The target was a START-like domain-containing protein from Prevotellaceae, and the starting design was a helical minibinder of 81 residues.

Target sequence: MSKQQVLIERELQSNSKDRIWSIISDTDKLSRWIADEIQEEGKKLHFIWGDLQSSHDSRMATIAKKVKYHYIRLKWTDEEDPNAFLELRMEKSSISDNYVLFITDFAEPDDIDTMEDLWADNLDRLHQFSGL

Starting binder sequence: MSERVRRALRESPDPEARRRLRSLAQDVEALVEAEDLAELSPEEVRSLKRRIFFGAQFEDPEMREAARELYRAAKEVLEAL

Predicted structure:
């Protein structure tokens, strides 16, 4: 199956590189917006959606690359497309001096709209807990 | 439940993958058979989409094909909302 790159971007309400870096790299903070729970074991992250005591889904990723103040890249262990990954990248806007969050994900063509909707929901959750 | 899903559940050696596919099949069946989906809030719809789409990600090819069949059925219902 060939997947297509999906790029989602959101200007965040902060010029603090430490604050932005923490929300994309700290497992405790990632669990506040990308999933319902994330369990970390070494370089592996176990993403959980739903309630562990009832119906839930999960997905495992490996941290492929982590460059402080720039990006974190994950590879899903179930992904067969070697070019597919999940990346959270922070870059400072030259116009507003705030950071912009760039999310790169991959989906089959039929799933692109759904993936964009789900990331918009994640970013709304980010705003709700952090003000960003 | 389709024969592809039944075969994947029967033949998979991975108990956790079988549990996940069975749970997905149950969620999709409930979604497809429900007559009152218009009563779901936008948040409930997004939660169902998230569960179904992430639950369809399997490493085993037979499990993945079965999950994609379930996903397509669910997607048509969810997109009508």
């Amino acid at each position: 199956m060939s997947k297509q790159q999906v790029l989602i971007e959101r200007e965040l309400q902060s010029n603090s590189k430490d604050r932005i870096w923490s929300i994309i790299s700290d497992t405790d903070k990632l669990s506040r917006w990308i999933a319902d729970e994330i369990q970390e074991e070494g370089k592996k992250l176990h993403f959980i959606w739903g309630d562990l005591q009832s119906s839930h889904d999960s997905r495992m990723a490996t941290i492929a690359k982590k460059v402080k103040y720039h990006y974190i890249r994950l590879k899903w262990t179930d992904e067969e497309d070697p070019n597919a990954f999940l990346e959270l990248r922070m870059e400072k806007s030259s116009i507003s001096d705030n950071y912009v969050l760039f999310i790169t994900d991959f989906a089959e063509p039929d799933d692109i709209d759904t993936m964009e909707d789900l990331w918009a929901d994640n970013l709304d959750r980010l705003h709700q807990f952090s003000g960003l | 439940m389709s024969e592809r899903v039944r075969r994947a559940l029967r033949e998979s050696p991975d108990p956790e993958a079988r549990r996940r596919l069975r749970s997905l099949a149950q969620d999709v069946e409930a979604l497809v058979e429900a007559e009152d989906l218009a009563e779901l809030s936008p948040e409930e719809v997004r939660s169902l989409k998230r569960r179904i789409f992430f639950g369809a990600q399997f490493e085993d090819p037979e499990m993945r094909e079965a999950a994609r069949e379930l996903y397509r059925a669910a997607k048509e219902v969810l997109e009508a909302l």

All structures and effects on binding described here were computed predictions, and none was measured.

The starting design met the target mainly through its third and fourth helices. On the third, Phe53 and Phe54 lay against the target's helical residues Thr114 and Leu118, Arg46 and Arg50 formed salt bridges with its Asp121, and Arg51 rested on its Asp57. In the following loop, Gln57 and Glu59 touched the target's Asp78. On the fourth helix, Arg64, Arg68 and Lys75 paired with the target's Glu80, Glu108 and Asp111, respectively, while Tyr71 hydrogen-bonded to Asp111. Each variant was compared with the reference, the best design up to that point, which was initially this one.

The predicted binding verdict on phenylalanine in place of Arg19, in the binder's second helix, was that binding worsened. The arginine had only grazed the target's His56, and the variant could not be placed with confidence. So light a contact did not explain the loss.

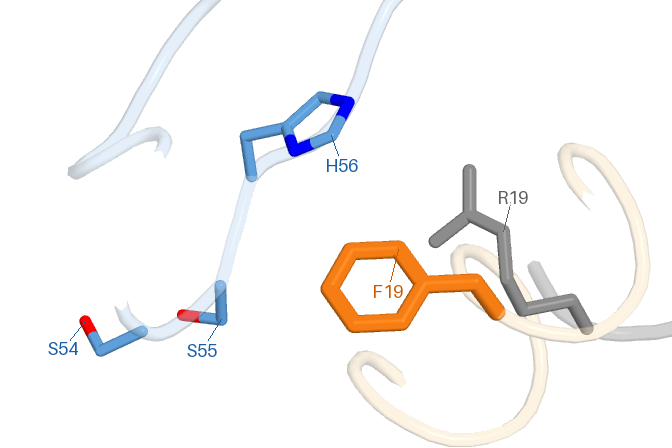
Phenylalanine in place of Arg19 near the target's Ser54, Ser55 and His56, with the old side chain gray, the new one orange and target residues blue. Each close-up shows one of several predicted models, with close polar atoms joined by dashes; the text counts only contacts that most of the models share.

When introduced together, methionine in place of Arg51 and arginine in place of Gln57 impaired predicted binding, and no reliable pose emerged. The first removed a positive charge beside the target's Asp57, and the second put one beside the target's Arg59. Either could have been responsible.

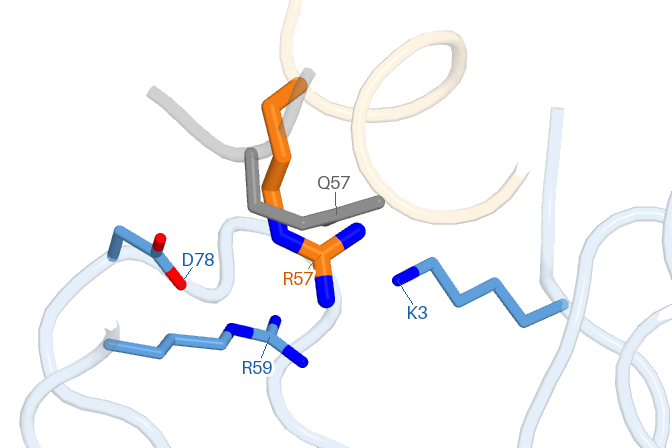
Arginine in place of Gln57, with the target's Lys3, Arg59 and Asp78.

Next, histidine in place of Arg46 was examined together with glutamate in place of Arg64. Predicted binding was diminished, and the pose became uncertain. Both arginines had formed salt bridges, with the target's Asp121 and Glu80, and a glutamate at binder position 64 would be expected to repel the old partner. This variant could not separate the two effects.

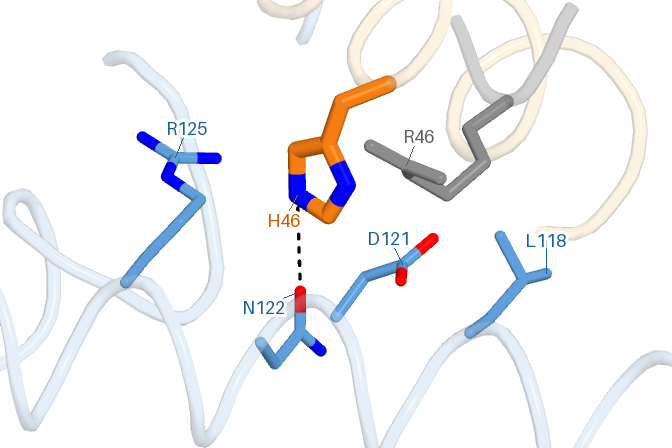
Histidine in place of Arg46, with the target's Leu118, Asp121, Asn122 and Arg125.

Lysine in place of Arg46 was evaluated for its effect on predicted binding, and the call was neutral. The lysine still lay against the target's Asp121, though without the salt bridge, which suggested that this particular bond was dispensable. The reference was kept.

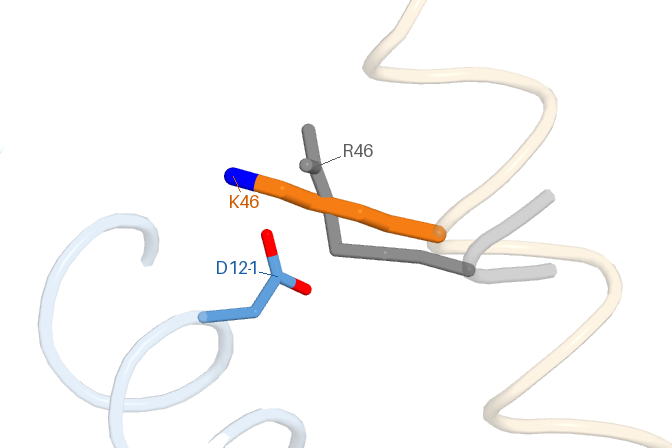
Lysine in place of Arg46, with the target's Asp121.

For glutamate in place of Gln57 combined with asparagine in place of Tyr71, the computed verdict was worse binding, with no dependable placement of the binder. The glutamate brought a negative charge near the target's Asp78, and the short asparagine may have been unable to reach Asp111 as the tyrosine had. Neither could be singled out.

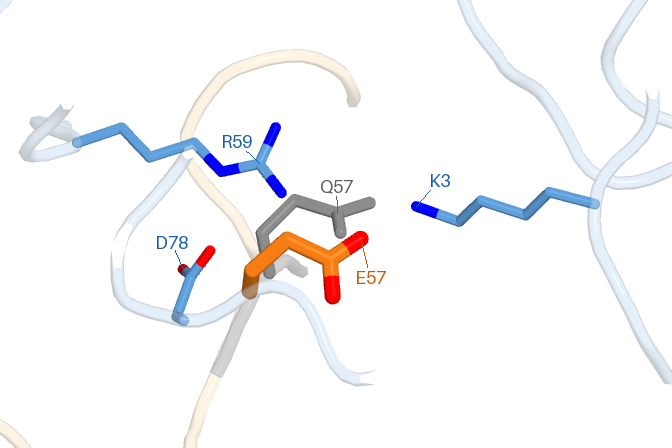
Glutamate in place of Gln57, with the target's Lys3, Arg59 and Asp78.

Introduced alone, histidine in place of Arg46 impaired predicted binding and again left the pose unresolved. Since lysine had been tolerated, the position appeared to favor a long, positive side chain near the target's Asp121. Histidine is shorter and mostly uncharged at neutral pH.

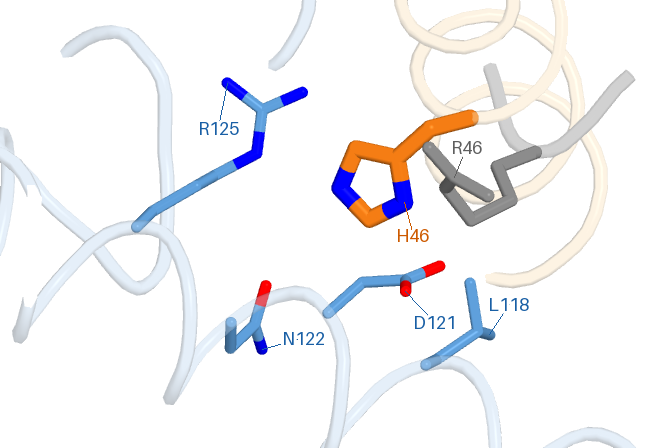
Histidine in place of Arg46, with the target's Leu118, Asp121, Asn122 and Arg125.

When lysine in place of Tyr71 was examined, predicted binding was greatly enhanced. The lysine only brushed the target's Asp111, where the tyrosine had made a hydrogen bond, but its charge plausibly suited this acidic patch. Elsewhere, the binder's Arg19 gained a hydrogen bond to the backbone of the target's His56, and Arg20 formed a salt bridge with the target's Asp57, which Arg51 left. This variant became the reference.

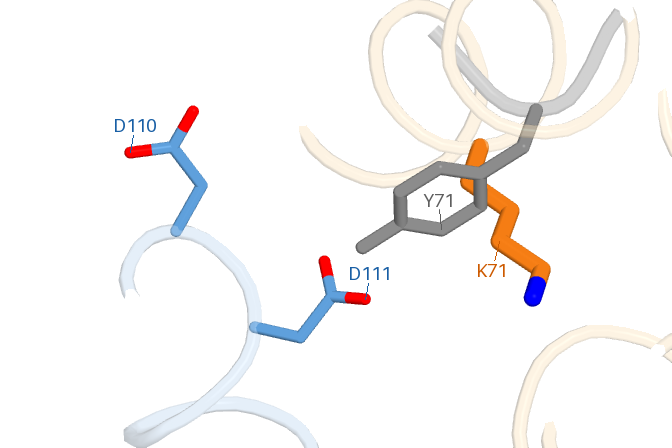
Lysine in place of Tyr71, with the target's Asp110 and Asp111.

Isoleucine in place of Leu40 received a neutral call for predicted binding. Neither side chain made lasting contact with the target from this binder loop, and the two are similar in size and hydrophobicity. The replacement was not carried forward.

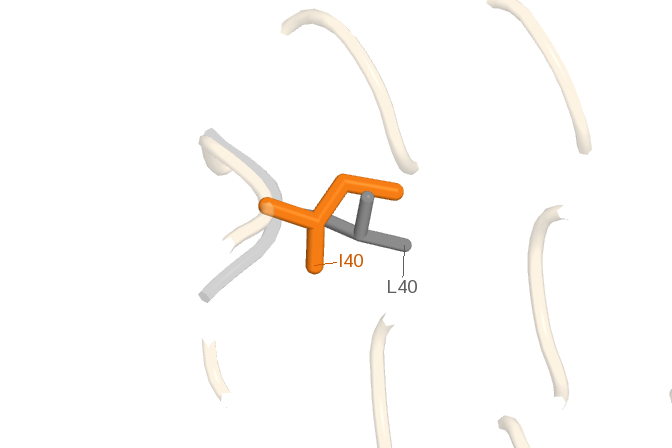
Isoleucine in place of Leu40, with no target residue near enough to draw.

The verdict on threonine in place of Gly55, in the third helix, was that predicted binding worsened sharply. The glycine had lightly touched the target's Trp49, Asp57, Ser58 and Arg59, and the variant had no trustworthy pose. There was probably no room for a branched side chain so close to these strands.

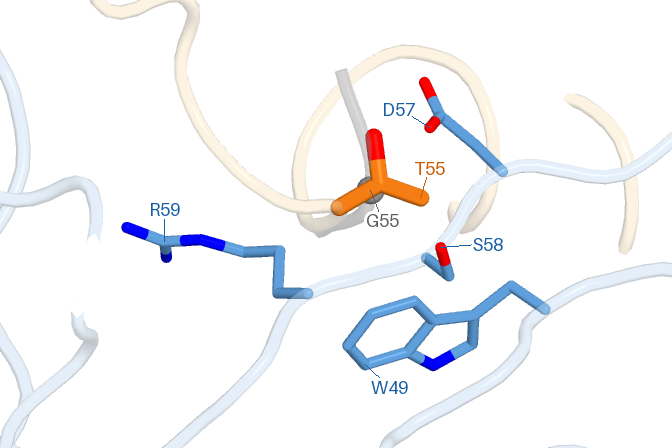
Threonine in place of Gly55, laid onto the earlier design's pose, with the target's Trp49, Asp57, Ser58 and Arg59.

When introduced into the fourth helix, arginine in place of Ala67 greatly improved predicted binding. Neither residue held a consistent contact with the target, so there was no direct explanation, although extra positive charge may have suited the acidic surface. Elsewhere, the binder's Arg51 gained a hydrogen bond to the target's Ser55, and its Ala56 made a backbone hydrogen bond with Ser58, while its Phe54 lost contact with Trp119 and Asn122. This variant, carrying Lys71 and Arg67, became the reference.

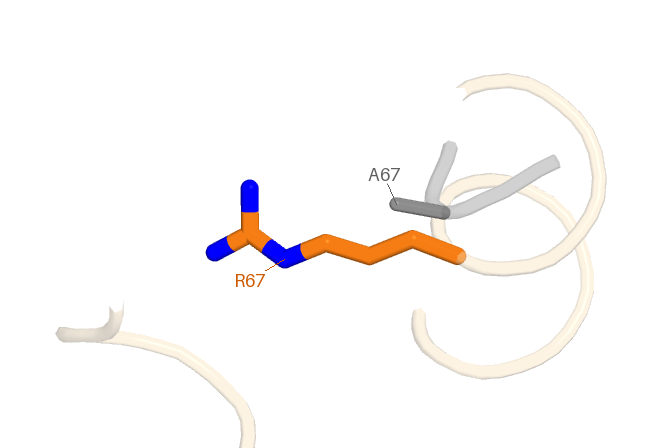
Arginine in place of Ala67, with no target residue near enough to draw.

Lysine in place of Glu59 was examined next, and predicted binding was essentially unaffected. In this reference the loop residue had no persistent partner on the target, and reversing its charge did not give it one. Glu59 stayed.

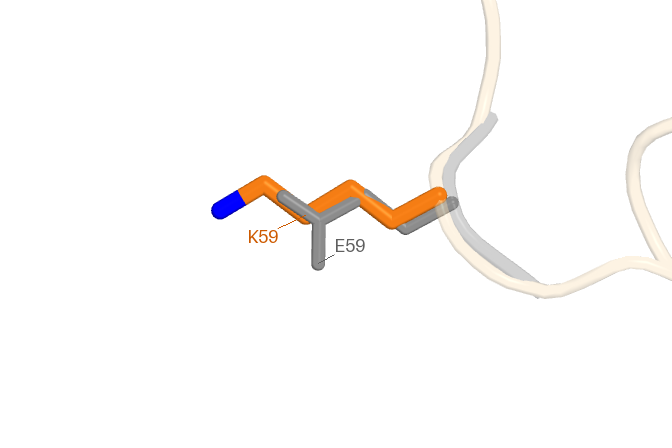
Lysine in place of Glu59, with no target residue near enough to draw.

Aspartate in place of Glu69, in the fourth helix, drew an unfavorable call for predicted binding. Neither residue engaged the target consistently. The binder's Arg68 gained a salt bridge with the target's Glu108, while Arg19 lost contacts with the target's His56. Aspartate generally suits helices less well than glutamate, but the contacts left the cause unclear.

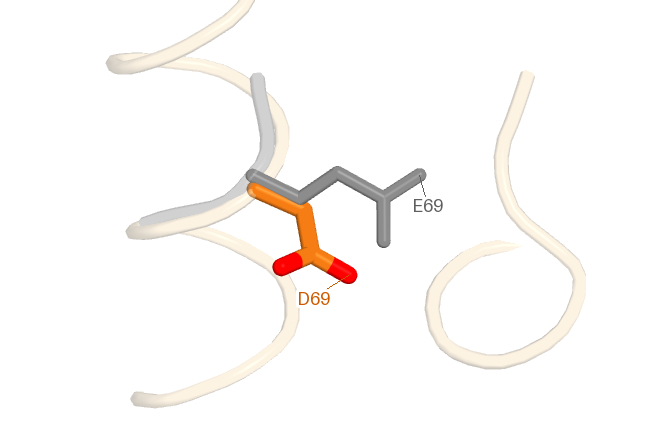
Aspartate in place of Glu69, with no target residue near enough to draw.

With leucine in place of Lys49, in the third helix, the verdict was weaker predicted binding. The lysine had both rested against the target's Leu118 and formed a salt bridge with Asp121. Leucine kept only the hydrophobic contact, so the missing charge was a likely cause, though the binder's Arg19 also lost its hold on the target's His56.

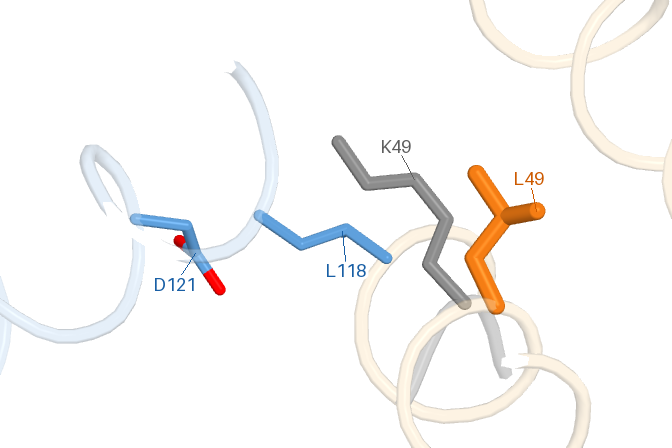
Leucine in place of Lys49, with the target's Leu118 and Asp121.

Introducing tyrosine in place of Phe53 impaired predicted binding. The ring stayed against the target's Thr114 and Leu118 and now also reached Asp111, while the binder's Arg50 lost a salt bridge with the target's Asp36 and Arg19 lost contacts with His56. The added hydroxyl gained no hydrogen bond, and may have been costly to bury in a partly hydrophobic site.

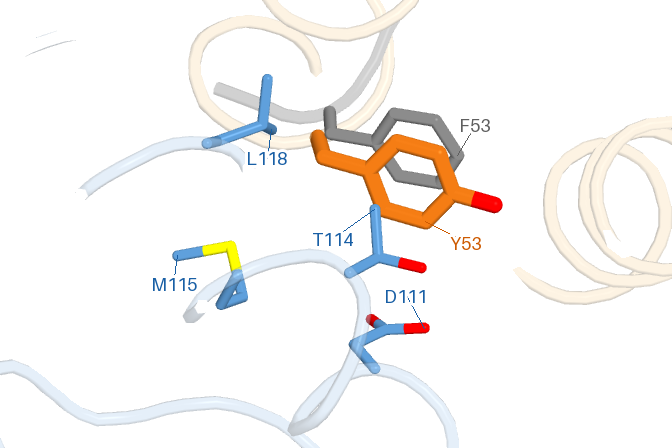
Tyrosine in place of Phe53, with the target's Asp111, Thr114, Met115 and Leu118.

When lysine in place of Arg20 was examined, predicted binding was diminished. The arginine had reached from the second helix to form a salt bridge with the target's Asp57, whereas lysine merely skimmed Asp57 and Ser58. The neighboring Arg19 also let go of the target's His56. Charge alone seemed insufficient without arginine's reach and broad hydrogen-bonding group.

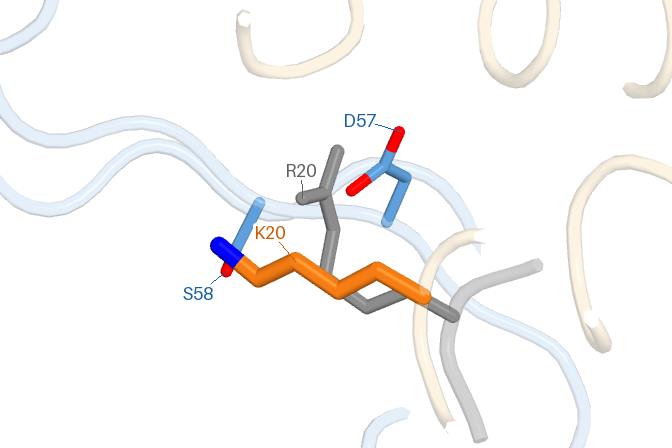
Lysine in place of Arg20, with the target's Asp57 and Ser58.

Asparagine in place of Arg20 was evaluated, and the call on predicted binding was strongly unfavorable. Short and uncharged, it lost the salt bridge and made only glancing contact with the target's His56. The binder's Arg51 took over the target's Asp57, and Arg19 again lost His56. A larger penalty than with lysine was consistent with both length and charge mattering here.

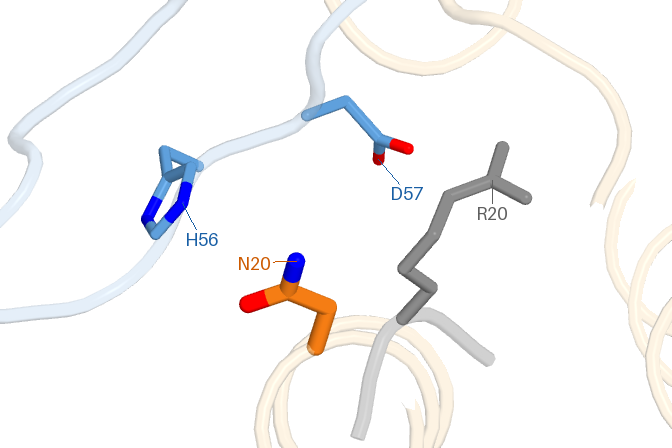
Asparagine in place of Arg20, with the target's His56 and Asp57.

The computed verdict on serine in place of Arg51 was much worse binding. The arginine had stretched across the target's Trp49, Gly50, Ser55 and His56, hydrogen-bonding to Ser55. Serine touched only the target's Asp57, and the binder shifted its pose, suggesting that the long side chain had served as an anchor.

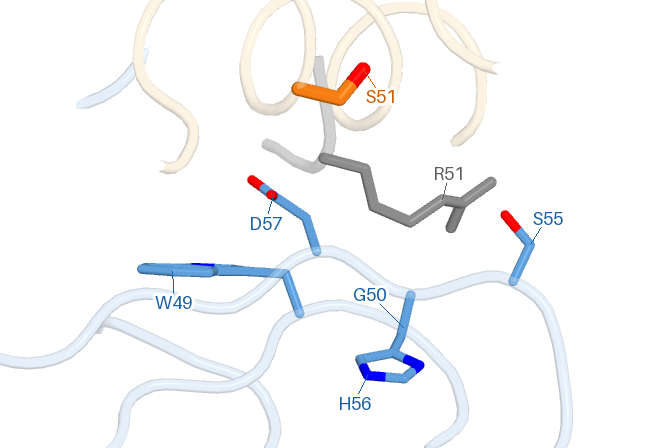
Serine in place of Arg51, with the target's Trp49, Gly50, Ser55, His56 and Asp57.

When introduced together, aspartate in place of Glu69 and tyrosine in place of Lys71 improved predicted binding. Lys71 had formed a salt bridge with the target's Asp111 in the reference, whereas the restored tyrosine lay against Thr114 and Leu118. Asp69 stayed clear of the target. The binder's Arg50 and Arg51 gained salt bridges with the target's Asp121 and Asp57, and Arg19 lost His56, so that contact was evidently not essential.

Because Asp69 alone had been unfavorable, the tyrosine was the likelier source of the gain, although it was not tested alone on this reference. Arg67 now paired with the target's Asp111, perhaps freeing position 71 for hydrophobic contact, which could explain why tyrosine fared differently than before. The variant became the reference with both replacements.

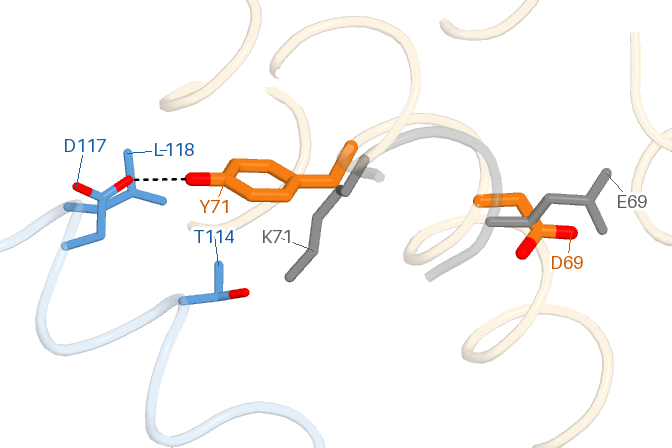
Tyrosine in place of Lys71 and aspartate in place of Glu69, with the old binder laid onto the new pose and the target's Thr114, Asp117 and Leu118 drawn.

Lysine in place of Glu59 was examined again on the new reference, and predicted binding was about the same. The glutamate now sat near the like charge of the target's Glu80. Lysine touched that residue without forming a salt bridge, and removing the apparent repulsion brought no clear benefit, so Glu59 was kept.

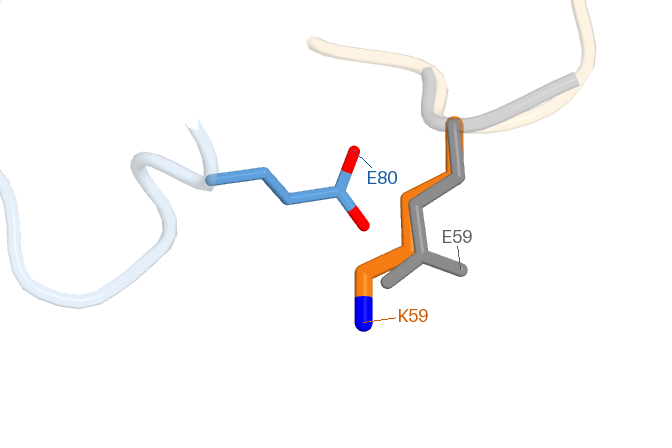
Lysine in place of Glu59, with the target's Glu80.

The best design overall differed from the start only by arginine in place of Ala67 and aspartate in place of Glu69, since position 71 had returned to tyrosine. It was predicted to bind far better than the starting design, and its interface was modelled with confidence.

Final binder sequence: MSERVRRALRESPDPEARRRLRSLAQDVEALVEAEDLAELSPEEVRSLKRRIFFGAQFEDPEMREARRDLYRAAKEVLEAL

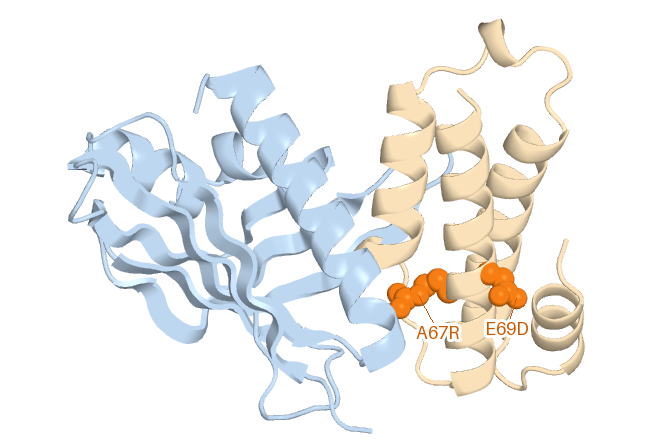
The whole final complex, with the target pale blue, the binder pale orange and the side chains that differ from the start as orange spheres.

For this target, the predictions favored a hydrophobic center surrounded by long, positive side chains. The binder's Phe53, Phe54 and Tyr71, together with the stem of Lys49, covered the patch around the target's Leu118, which included Thr114, Met115, Trp119 and Trp49. At the rim, the binder's Arg50 paired with the target's Asp121, Arg51 with Asp57, and Arg64, Arg67 and Arg68 with the acidic pair Glu108 and Asp111. In the designs where they were tested, binder position 20 favored arginine, position 46 arginine or lysine, and position 49 lysine over leucine. Position 71 depended on its neighbors, favoring lysine at first and apparently tyrosine once Arg67 was present.

The predictions argued against shortening Arg20 or Arg51, against histidine at binder position 46, and against phenylalanine at 19, a hydroxyl on Phe53 or the bulk of threonine at Gly55. Loop positions 40 and 59 were indifferent to the replacements tried, and Asp69, though carried along, showed no benefit of its own.